User: The target is a LexA repressor DNA-binding domain-containing protein from Enterococcus.

Target sequence, possibly a single domain: MKTANRILLCIFNYRQEHDYSPAVREICGIVGLSSSSTVHKYMNRLREQKLINYVDGKSRTTTITAKGHKLVHELLNQHKKLSL

Starting nanobody, numbered sequentially along the chain: QVQLQESGGGLVQAGGSLRLSCAASGSTYRFNLMGWYRQAPGKQRELVAHSLNEDTIKYADSVKGRFTISRDNAKNTVYLQMNSLKPEDTAVYYCNALRLDSGLDILDYWGQGTQVTVSS

This is the structural model for those sequences.
């Protein structure tokens, strides 16, 4: 699975489990990236694609758009087709 | 562990309605995706409906407008309201639930199935 999609799934799952969004440091730990700047690059790409929103310089502000939720749904559905 | 138990299947005449329920037991987790698949004799298991949230739902084309999926997250339960049933809807209906673990691995759970038989 592409790293950007893993980050999207991480944000989605974190928000479902908590009533707040993950910090970038937490995303690093969950997806196995050592660099926050690498996570920031992927998050900016996801924002450019209109999959997420966040406020630069503020922690825990990431939200998932309706388009982002549709991609999450497709990623999980595609797994089911391949697994069974 | 997690076990999924379907209920609400049975025999119904064409044009009738049934409401399927599926409760998850042995889990305190919210499931990311819950839904229904079905398998008729001699056919492959196919998607009927699944729901990520209230606004993100997929239906098979053959059931759109007749079936409605809904969830009660407090009860870890998913429902399938089946209206205007046709003999072609005859199948074993399987509940399915999926969650991501802390490492983003996908955990996939299936019920044992409930028979729906639609007679003409």
């Amino acid at each position: 699975m592409k790293t950007a999609n893993r980050i999207l799934l991480c944000i989605f799952n974190y928000r479902q489990e908590h009533d707040y969004s993950p910090a970038v440091r937490e995303i690093c730990g969950i997806v196995g990236l050592s660099s926050s700047s690498t996570v920031h690059k992927y998050m900016n790409r996801l924002r450019e694609q209109k999959l997420i929103n966040y406020v630069d310089g503020k922690s825990r502000t990431t939200t998932i758009t309706a388009k982002g939720h549709k991609l999450v749904h497709e990623l999980l559905n595609q797994h089911k087709k391949l697994s069974l | 562990q997690v076990q999924l138990q379907e209920s609400g299947g049975g025999l119904v005449q064409a044009g009738g309605s049934l409401r399927l329920s599926c409760a998850a037991s042995g889990s305190t987790y919210r499931f990311n995706l819950m839904g229904w698949y079905r398998q008729a004799p001699g056919k492959q298991r196919e998607l009927v409906a699944h729901s990520l949230n209230e606004d993100t739902i997929k239906y098979a084309d053959s059931v759109k407008g007749r079936f409605t999926i809904s969830r009660d997250n407090a009860k870890n339960t998913v429902y399938l309201q089946m209206n205007s049933l046709k003999p072609e809807d005859t199948a074993v209906y399987y509940c399915n639930a999926l969650r991501l673990d802390s490492g983003l691995d996908i955990l996939d759970y299936w019920g044992q199935g409930t028979q729906v038989t639609v007679s003409s």

Advisor: All structures and binding effects discussed here are computed predictions, not measurements.

User: The first step makes Leu52Asp, Leu100Ser and Leu104Phe in the nanobody. On the target, Leu52 touches Phe12, His69, Val72 and His73; Leu100 touches Leu9, Asn13 and Leu76; and Leu104 touches Arg6, Cys10 and Ile30. What happens?

Advisor: The design ranks far worse than its parent, the starting nanobody. No reliable binding arrangement emerges. Making leucines polar probably removes useful hydrophobic contact, but the edits cannot be judged separately.

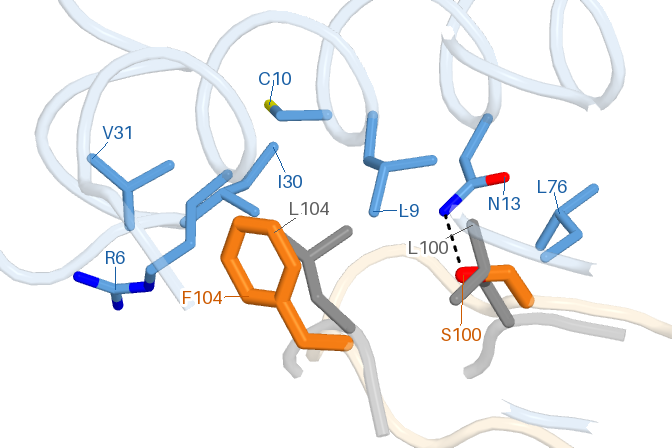
Leu104Phe and Leu100Ser near target Arg6, Leu9, Asn13 and Ile30, with old side chains gray, new ones orange and target residues blue. The close-ups each come from a single predicted structure, whose polar contacts are dashed; the discussion ignores those that don't recur across predictions.

User: What about Ile57Phe with Asn96Arg? Ile57 grazes the target's His73, and Asn96 hydrogen-bonds to its Lys80.

Advisor: This pair ranks lower. Phe57 finds no stable partner, and Arg96 bonds to the target's Asn77 instead. A positive charge may be unwelcome so near Lys80.

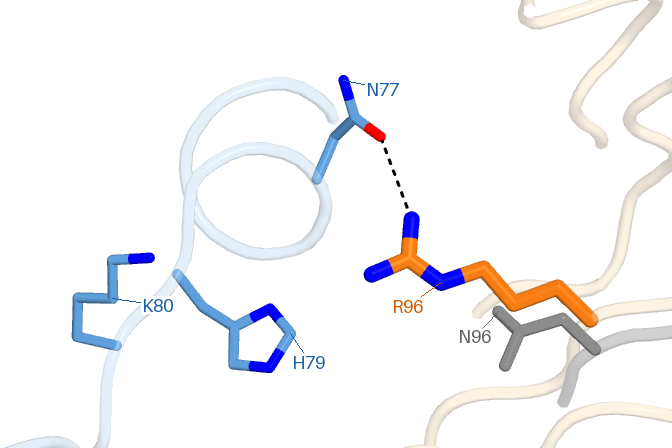
Asn96Arg with target Asn77, His79 and Lys80.

User: And Asp105Ser with Ile106Val? Asp105 has no lasting contact, while Ile106 rests on the target's His79.

Advisor: The ranking is essentially unchanged, so the parent stays. Ser105 also lacks a partner and Val106 still reaches His79, which may explain the indifference.

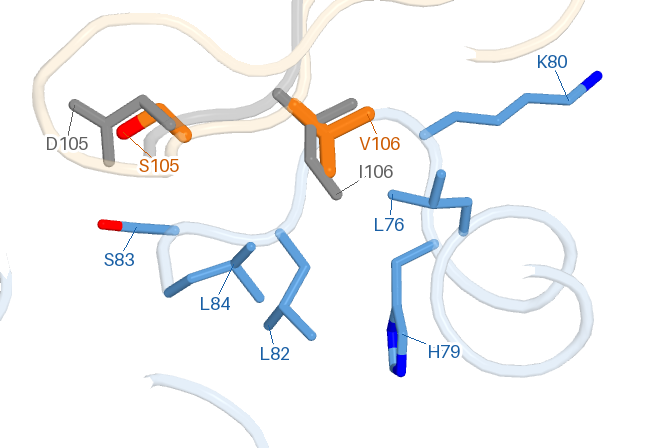
Ile106Val and Asp105Ser near target Leu76, His79 and Lys80.

User: How does Leu100Met do alone? This CDR3 leucine lies against the target's Leu9, Asn13 and Leu76, with a backbone hydrogen bond to Asn13.

Advisor: It is superior by the score and becomes the parent. Met100 keeps the same contacts, so they don't explain the gain. Its flexible, unbranched chain may simply fit more comfortably.

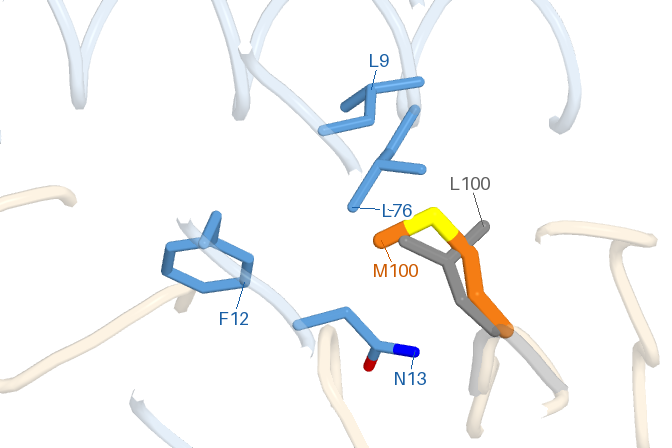
Leu100Met with target Leu9, Phe12, Asn13 and Leu76.

User: Next come Arg30Ser, Leu104Phe and Asp108Asn. Arg30 and Asp108 form salt bridges with the target's Asp19 and Lys80, respectively, and Leu104 sits on its Arg6, Cys10 and Ile30.

Advisor: Together they are expected to hurt. Both salt bridges go, although Ser30 finds the target's Gln16 and Glu17. Phe104 keeps Arg6 but trades Cys10 and Ile30 for Val31. Either the lost charge pairs or the altered packing could be responsible.

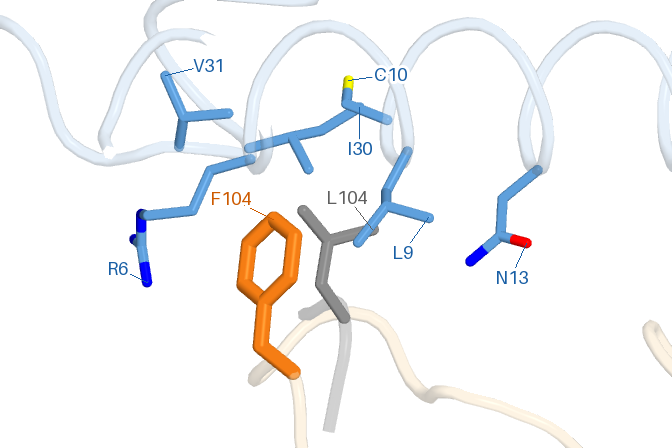
Leu104Phe with target Arg6, Cys10, Ile30 and Val31.

User: What of Asn32Leu, Thr56Glu and Ile106Tyr? On the target, Asn32 touches Phe12 and hydrogen-bonds to Asn13 and Gln16, Thr56 meets His73, and Ile106 meets His79.

Advisor: The combination ranks higher and is carried forward. Leu32 gives up the hydrogen bonds and lies against the target's Phe12, Gln16 and Leu76. Glu56 extends to His69 and Lys70, and Tyr106 covers Leu76 as well as His79. Broader coverage of these helices plausibly helps, though no single edit can claim the credit.

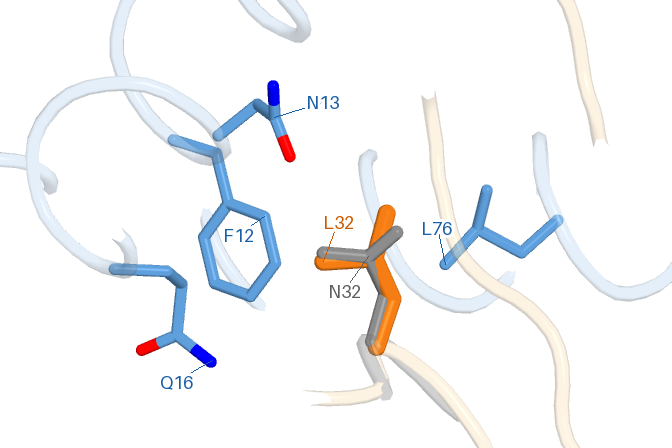
Asn32Leu with target Phe12, Asn13, Gln16 and Leu76.

User: Suppose we make Tyr106Glu and Asp108Glu. Tyr106 covers the target's Leu76 and His79, while Asp108 hydrogen-bonds to His79 and pairs with Lys80.

Advisor: That is far inferior by the score, and the complex cannot be modelled with confidence. Glutamate is probably a poor cover for Leu76, and the longer acid at 108 may misplace its charge.

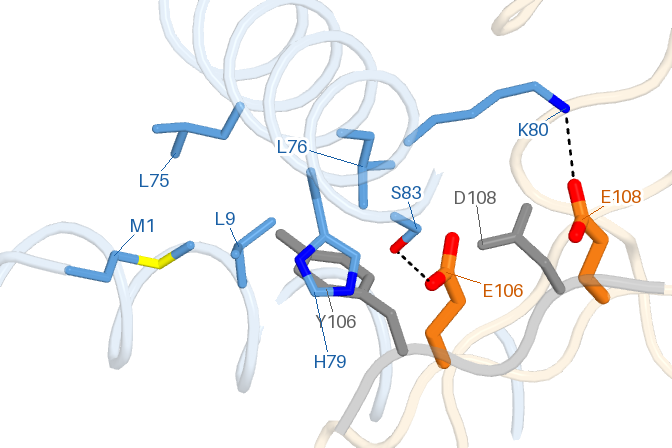
Tyr106Glu and Asp108Glu near target Leu76, His79 and Lys80.

User: And Leu32Val with Glu56Leu? Leu32 contacts the target's Phe12, Gln16 and Leu76, and Glu56 lies along its His69, Lys70 and His73.

Advisor: This design ranks better and takes over as parent. Val32 keeps Phe12 and Leu76, Leu56 keeps its predecessor's partners, and the nanobody's Met100 regains a backbone bond to Asn13 that was lost when Leu32 arrived. Glu56 had no salt bridge to lose, so a nonpolar chain may suit those histidine rings and the lysine's stem. The smaller valine could matter as much.

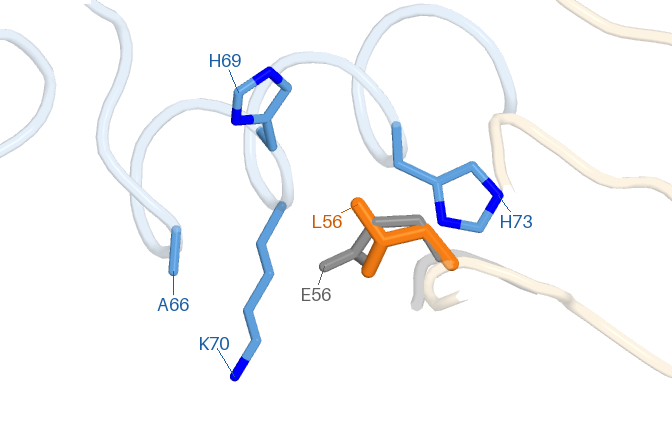
Glu56Leu with target His69, Lys70 and His73.

User: Now Leu56Thr, Met100Lys and Asp108Thr. On the target, Leu56 meets His69, Lys70 and His73; Met100 meets Leu9 and Asn13; and Asp108 engages His79 and Lys80.

Advisor: These are expected to hurt badly. Thr56 keeps the same partners, but Lys100 leaves Leu9 for a salt bridge with the target's Glu17, and Thr108 loses its hold. The new charge pair apparently cannot repay those losses.

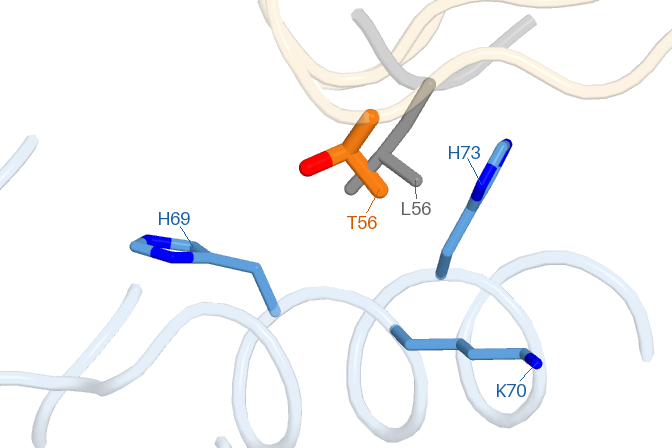
Leu56Thr with target His69, Lys70 and His73.

User: What does Leu104Ser do by itself, given that the leucine rests on the target's Arg6, Cys10 and Ile30?

Advisor: It ranks much lower. Ser104 makes no lasting contact, and the nanobody's Met100 and Asp108 also lose Leu9 and His79, respectively. This suggests that Leu104 is a hydrophobic anchor steadying the wider CDR3 loop.

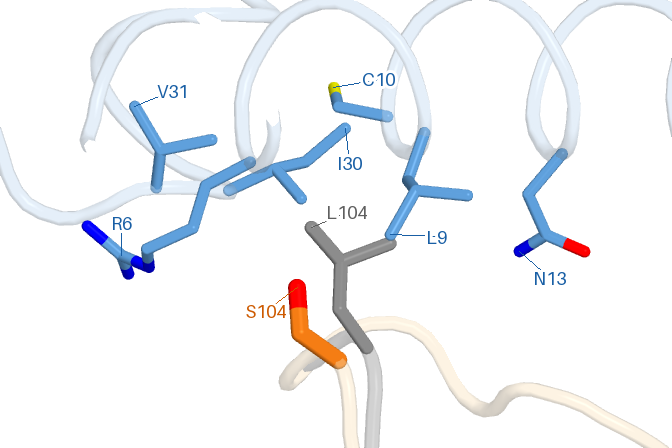
Leu104Ser with target Arg6, Cys10 and Ile30.

User: Consider Phe31Leu, Leu33Phe and Gly103Leu. Phe31 and Gly103 only brush the target's Gln16 and Arg6, respectively, and Leu33 touches its Lys80.

Advisor: The result ranks far worse. Leu31 and Leu103 add no useful contact. Phe33 spreads over the target's His73, Leu76, Asn77 and Lys80, while the nanobody's His50 loses its bond to His73 and its packing there and on Asn77. The ring may crowd His50 aside, though losing a flexible glycine could also cost.

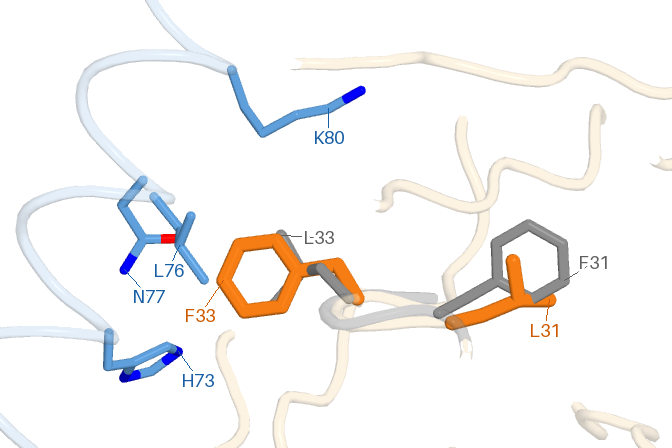
Leu33Phe and Phe31Leu, with target His73, Leu76, Asn77 and Lys80.

User: How about Leu56Arg, Ser102Trp and Tyr106Ile? On the target, Leu56 lies along His69, Lys70 and His73, Ser102 skims Ile30, and Tyr106 covers Leu76 and His79.

Advisor: By the score, this is greatly inferior. Arg56 adds a hydrogen bond to the backbone of the target's Ala66, but brings positive charge near Lys70. Trp102 still only skims Ile30, and Ile106 loses Leu76. Any of these edits might account for the drop.

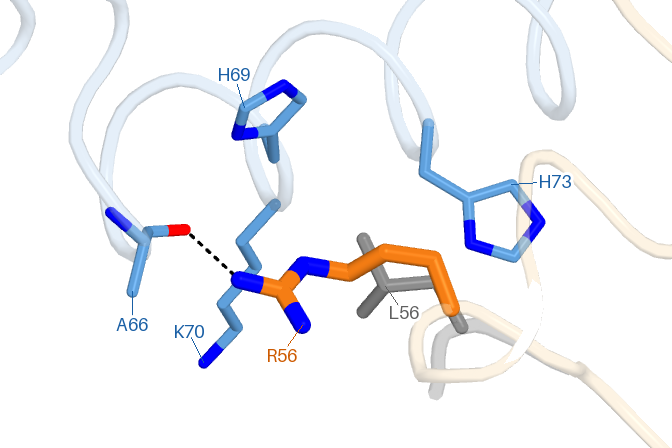
Leu56Arg with target Ala66, His69, Lys70 and His73.

User: Then Leu52Met, in CDR2, where the leucine touches the target's Phe12, Val72 and His73?

Advisor: It ranks level with the parent and is not adopted. Met52 also reaches the target's His69 and Leu76, but the nanobody's His50 loses its bond to His73 and some packing. The gains and losses may cancel.

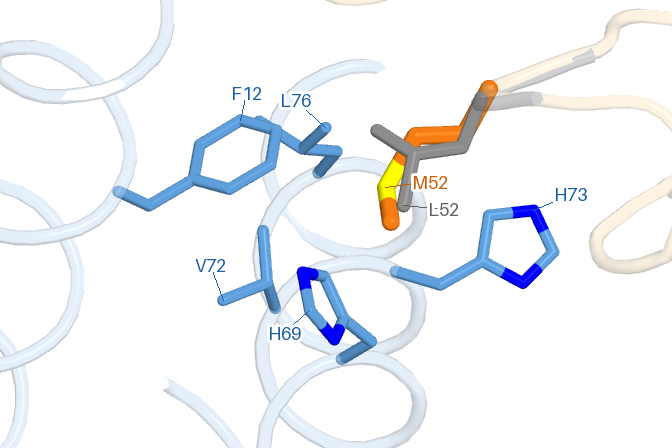
Leu52Met with target Phe12, His69, Val72, His73 and Leu76.

User: What about His50Tyr? The histidine sits against the target's His73 and Asn77 and hydrogen-bonds to both.

Advisor: This edit is expected to hurt greatly. Tyr50 still touches both and reaches Lys80, but only the Asn77 bond survives. Since the His73 bond also disappears with Leu52Met at no net cost, the larger ring's fit may be part of the problem.

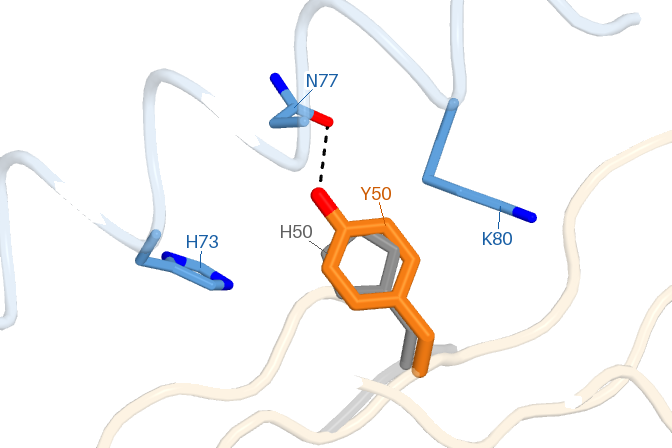
His50Tyr with target His73, Asn77 and Lys80.

User: And Leu98Ile, where the leucine leans on the target's His79?

Advisor: It ranks worse. Ile98 shifts to the target's Lys80, which the nanobody's Leu33 no longer touches. The two side chains are equally large, so branching next to the backbone is the likely trouble.

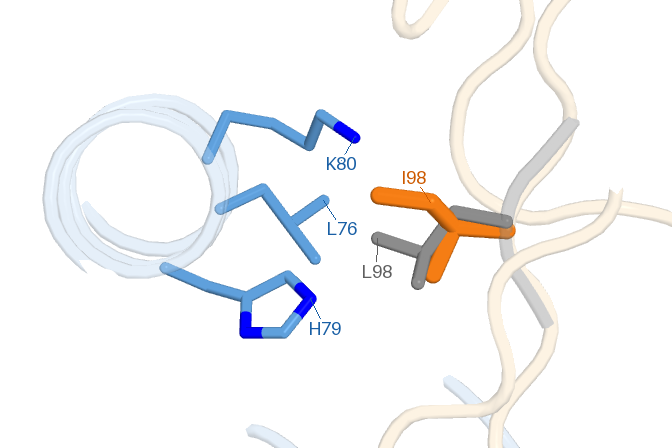
Leu98Ile with target Leu76, His79 and Lys80.

User: Take Phe31Ile, Met100Leu and Tyr106Pro. On the target, Phe31 brushes Gln16, Met100 touches Leu9 and Asn13, and Tyr106 covers Leu76 and His79.

Advisor: The trio ranks far lower. Ile31 remains marginal, Leu100 keeps only Asn13, and Pro106 keeps only His79. Losing hydrophobic contact with Leu9 and Leu76 is a plausible cause, consistent with the earlier preference for methionine at 100.

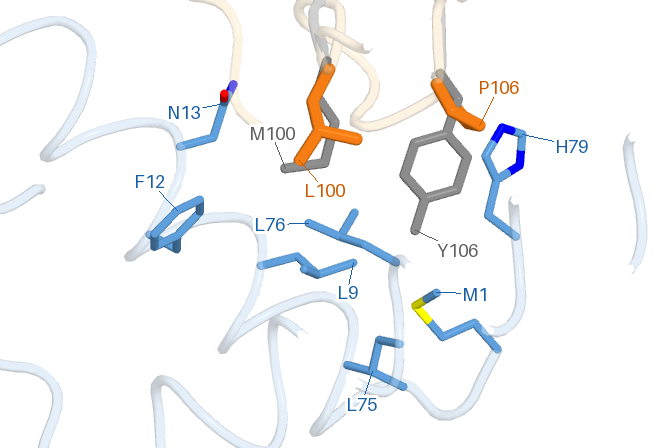
Met100Leu and Tyr106Pro with target Leu9, Asn13, Leu76 and His79.

User: How does Val32Tyr fare? This CDR1 valine touches the target's Phe12 and Leu76.

Advisor: It is inferior by the score. Tyr32 keeps Phe12, reaches Gln16 and hydrogen-bonds to Asn13, but leaves Leu76, and the nanobody's Met100 loses its own bond to Asn13. A compact nonpolar residue seems to suit this spot better.

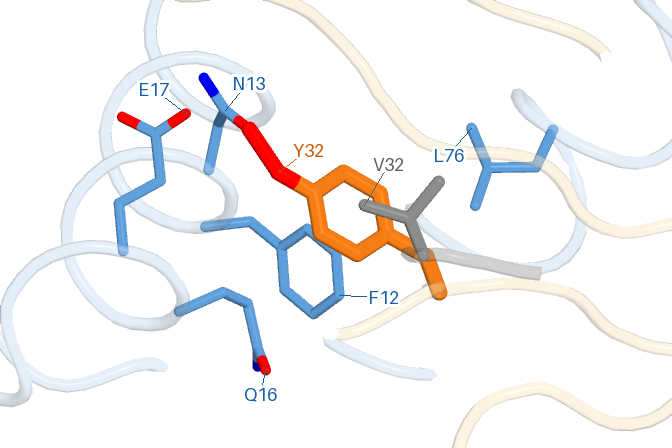
Val32Tyr with target Phe12, Asn13, Gln16 and Leu76.

User: What about Asn96Asp, Leu98Arg and Met100His? On the target, Asn96 bonds to Lys80, Leu98 rests on His79, and Met100 meets Leu9 and Asn13.

Advisor: They rank much worse. Asp96 gains a salt bridge with Lys80, but Arg98, while bonding to the backbone of the target's Leu76, puts a like charge beside that lysine. His100 abandons Leu9 and bonds to the target's Glu17. Repulsion and lost packing probably outweigh the new bonds, leaving the value of Asp96 unknown.

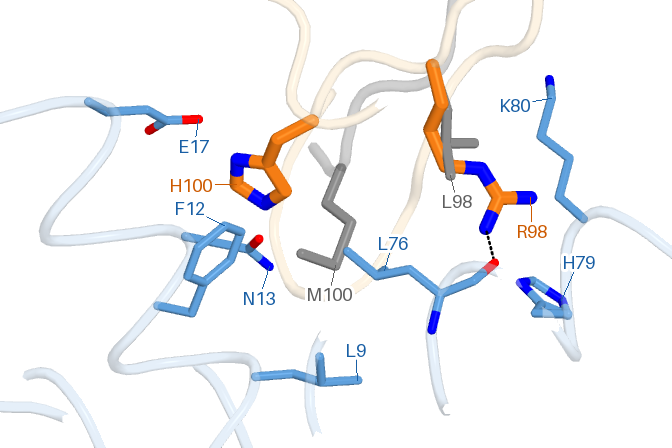
Met100His and Leu98Arg with target Leu9, Glu17, Leu76 and Lys80.

User: And Tyr106Pro alone, replacing the ring that covers the target's Leu76 and His79?

Advisor: It is expected to hurt. Pro106 keeps only His79, and the nanobody's Met100 loses its backbone bond to Asn13. Proline probably covers too little and may constrain the loop. The drop is smaller than with Phe31Ile and Met100Leu included, suggesting that they add a cost of their own.

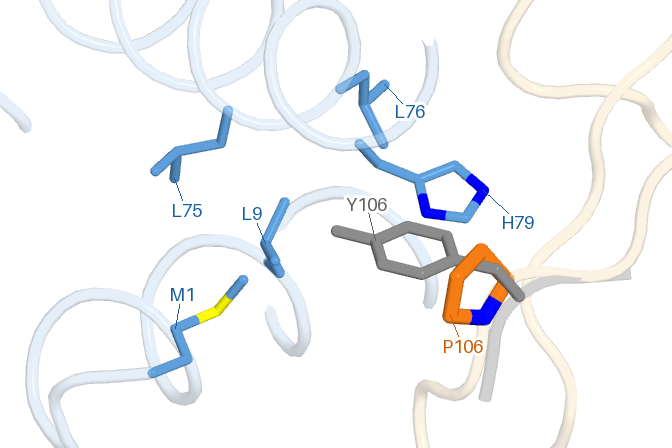
Tyr106Pro with target Leu76 and His79.

User: Which design is best overall?

Advisor: It is the one carrying Asn32Val, Thr56Leu, Leu100Met and Ile106Tyr relative to the start. It ranks far higher than the starting nanobody, and its interface is predicted with confidence.

Final sequence: QVQLQESGGGLVQAGGSLRLSCAASGSTYRFVLMGWYRQAPGKQRELVAHSLNEDLIKYADSVKGRFTISRDNAKNTVYLQMNSLKPEDTAVYYCNALRMDSGLDYLDYWGQGTQVTVSS

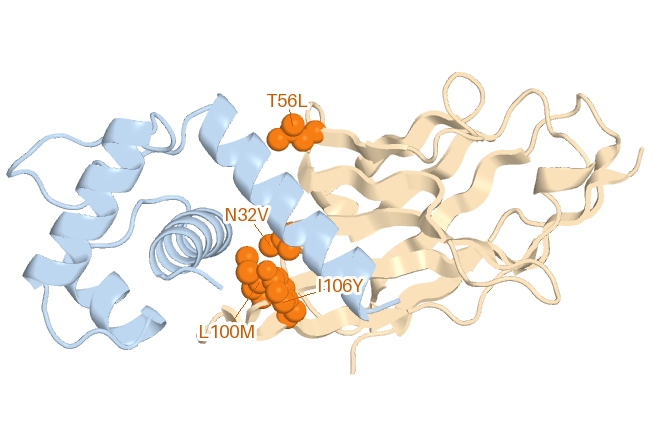
The whole final complex, with the target pale blue, the nanobody pale orange and side chains that differ from the start as orange spheres.

User: So what does this target want from a binder?

Advisor: The predictions favor well-fitted nonpolar side chains across its helices. Single edits support the nanobody's Leu104 on the target's Arg6, Cys10 and Ile30, flexible Met100 on Leu9 and Asn13, compact Val32 on Phe12 and Leu76, Leu98 on His79, and Tyr106 across Leu76 and His79. Binder position 52 accepts leucine or methionine, while the support for Leu56 comes only from combined edits.

They also favor keeping the nanobody's His50 against the target's His73 and Asn77. Less certainly, they favor its Asn96 and Asp108 at Lys80, and its Arg30 paired with Asp19.

The things to avoid are polar replacements for the hydrophobic anchors, tyrosine at binder positions 32 or 50, isoleucine at 98, proline at 106, and probably positive charge near the target's Lys70 or Lys80. In these predictions, a new hydrogen bond or salt bridge is a poor trade when it displaces good packing.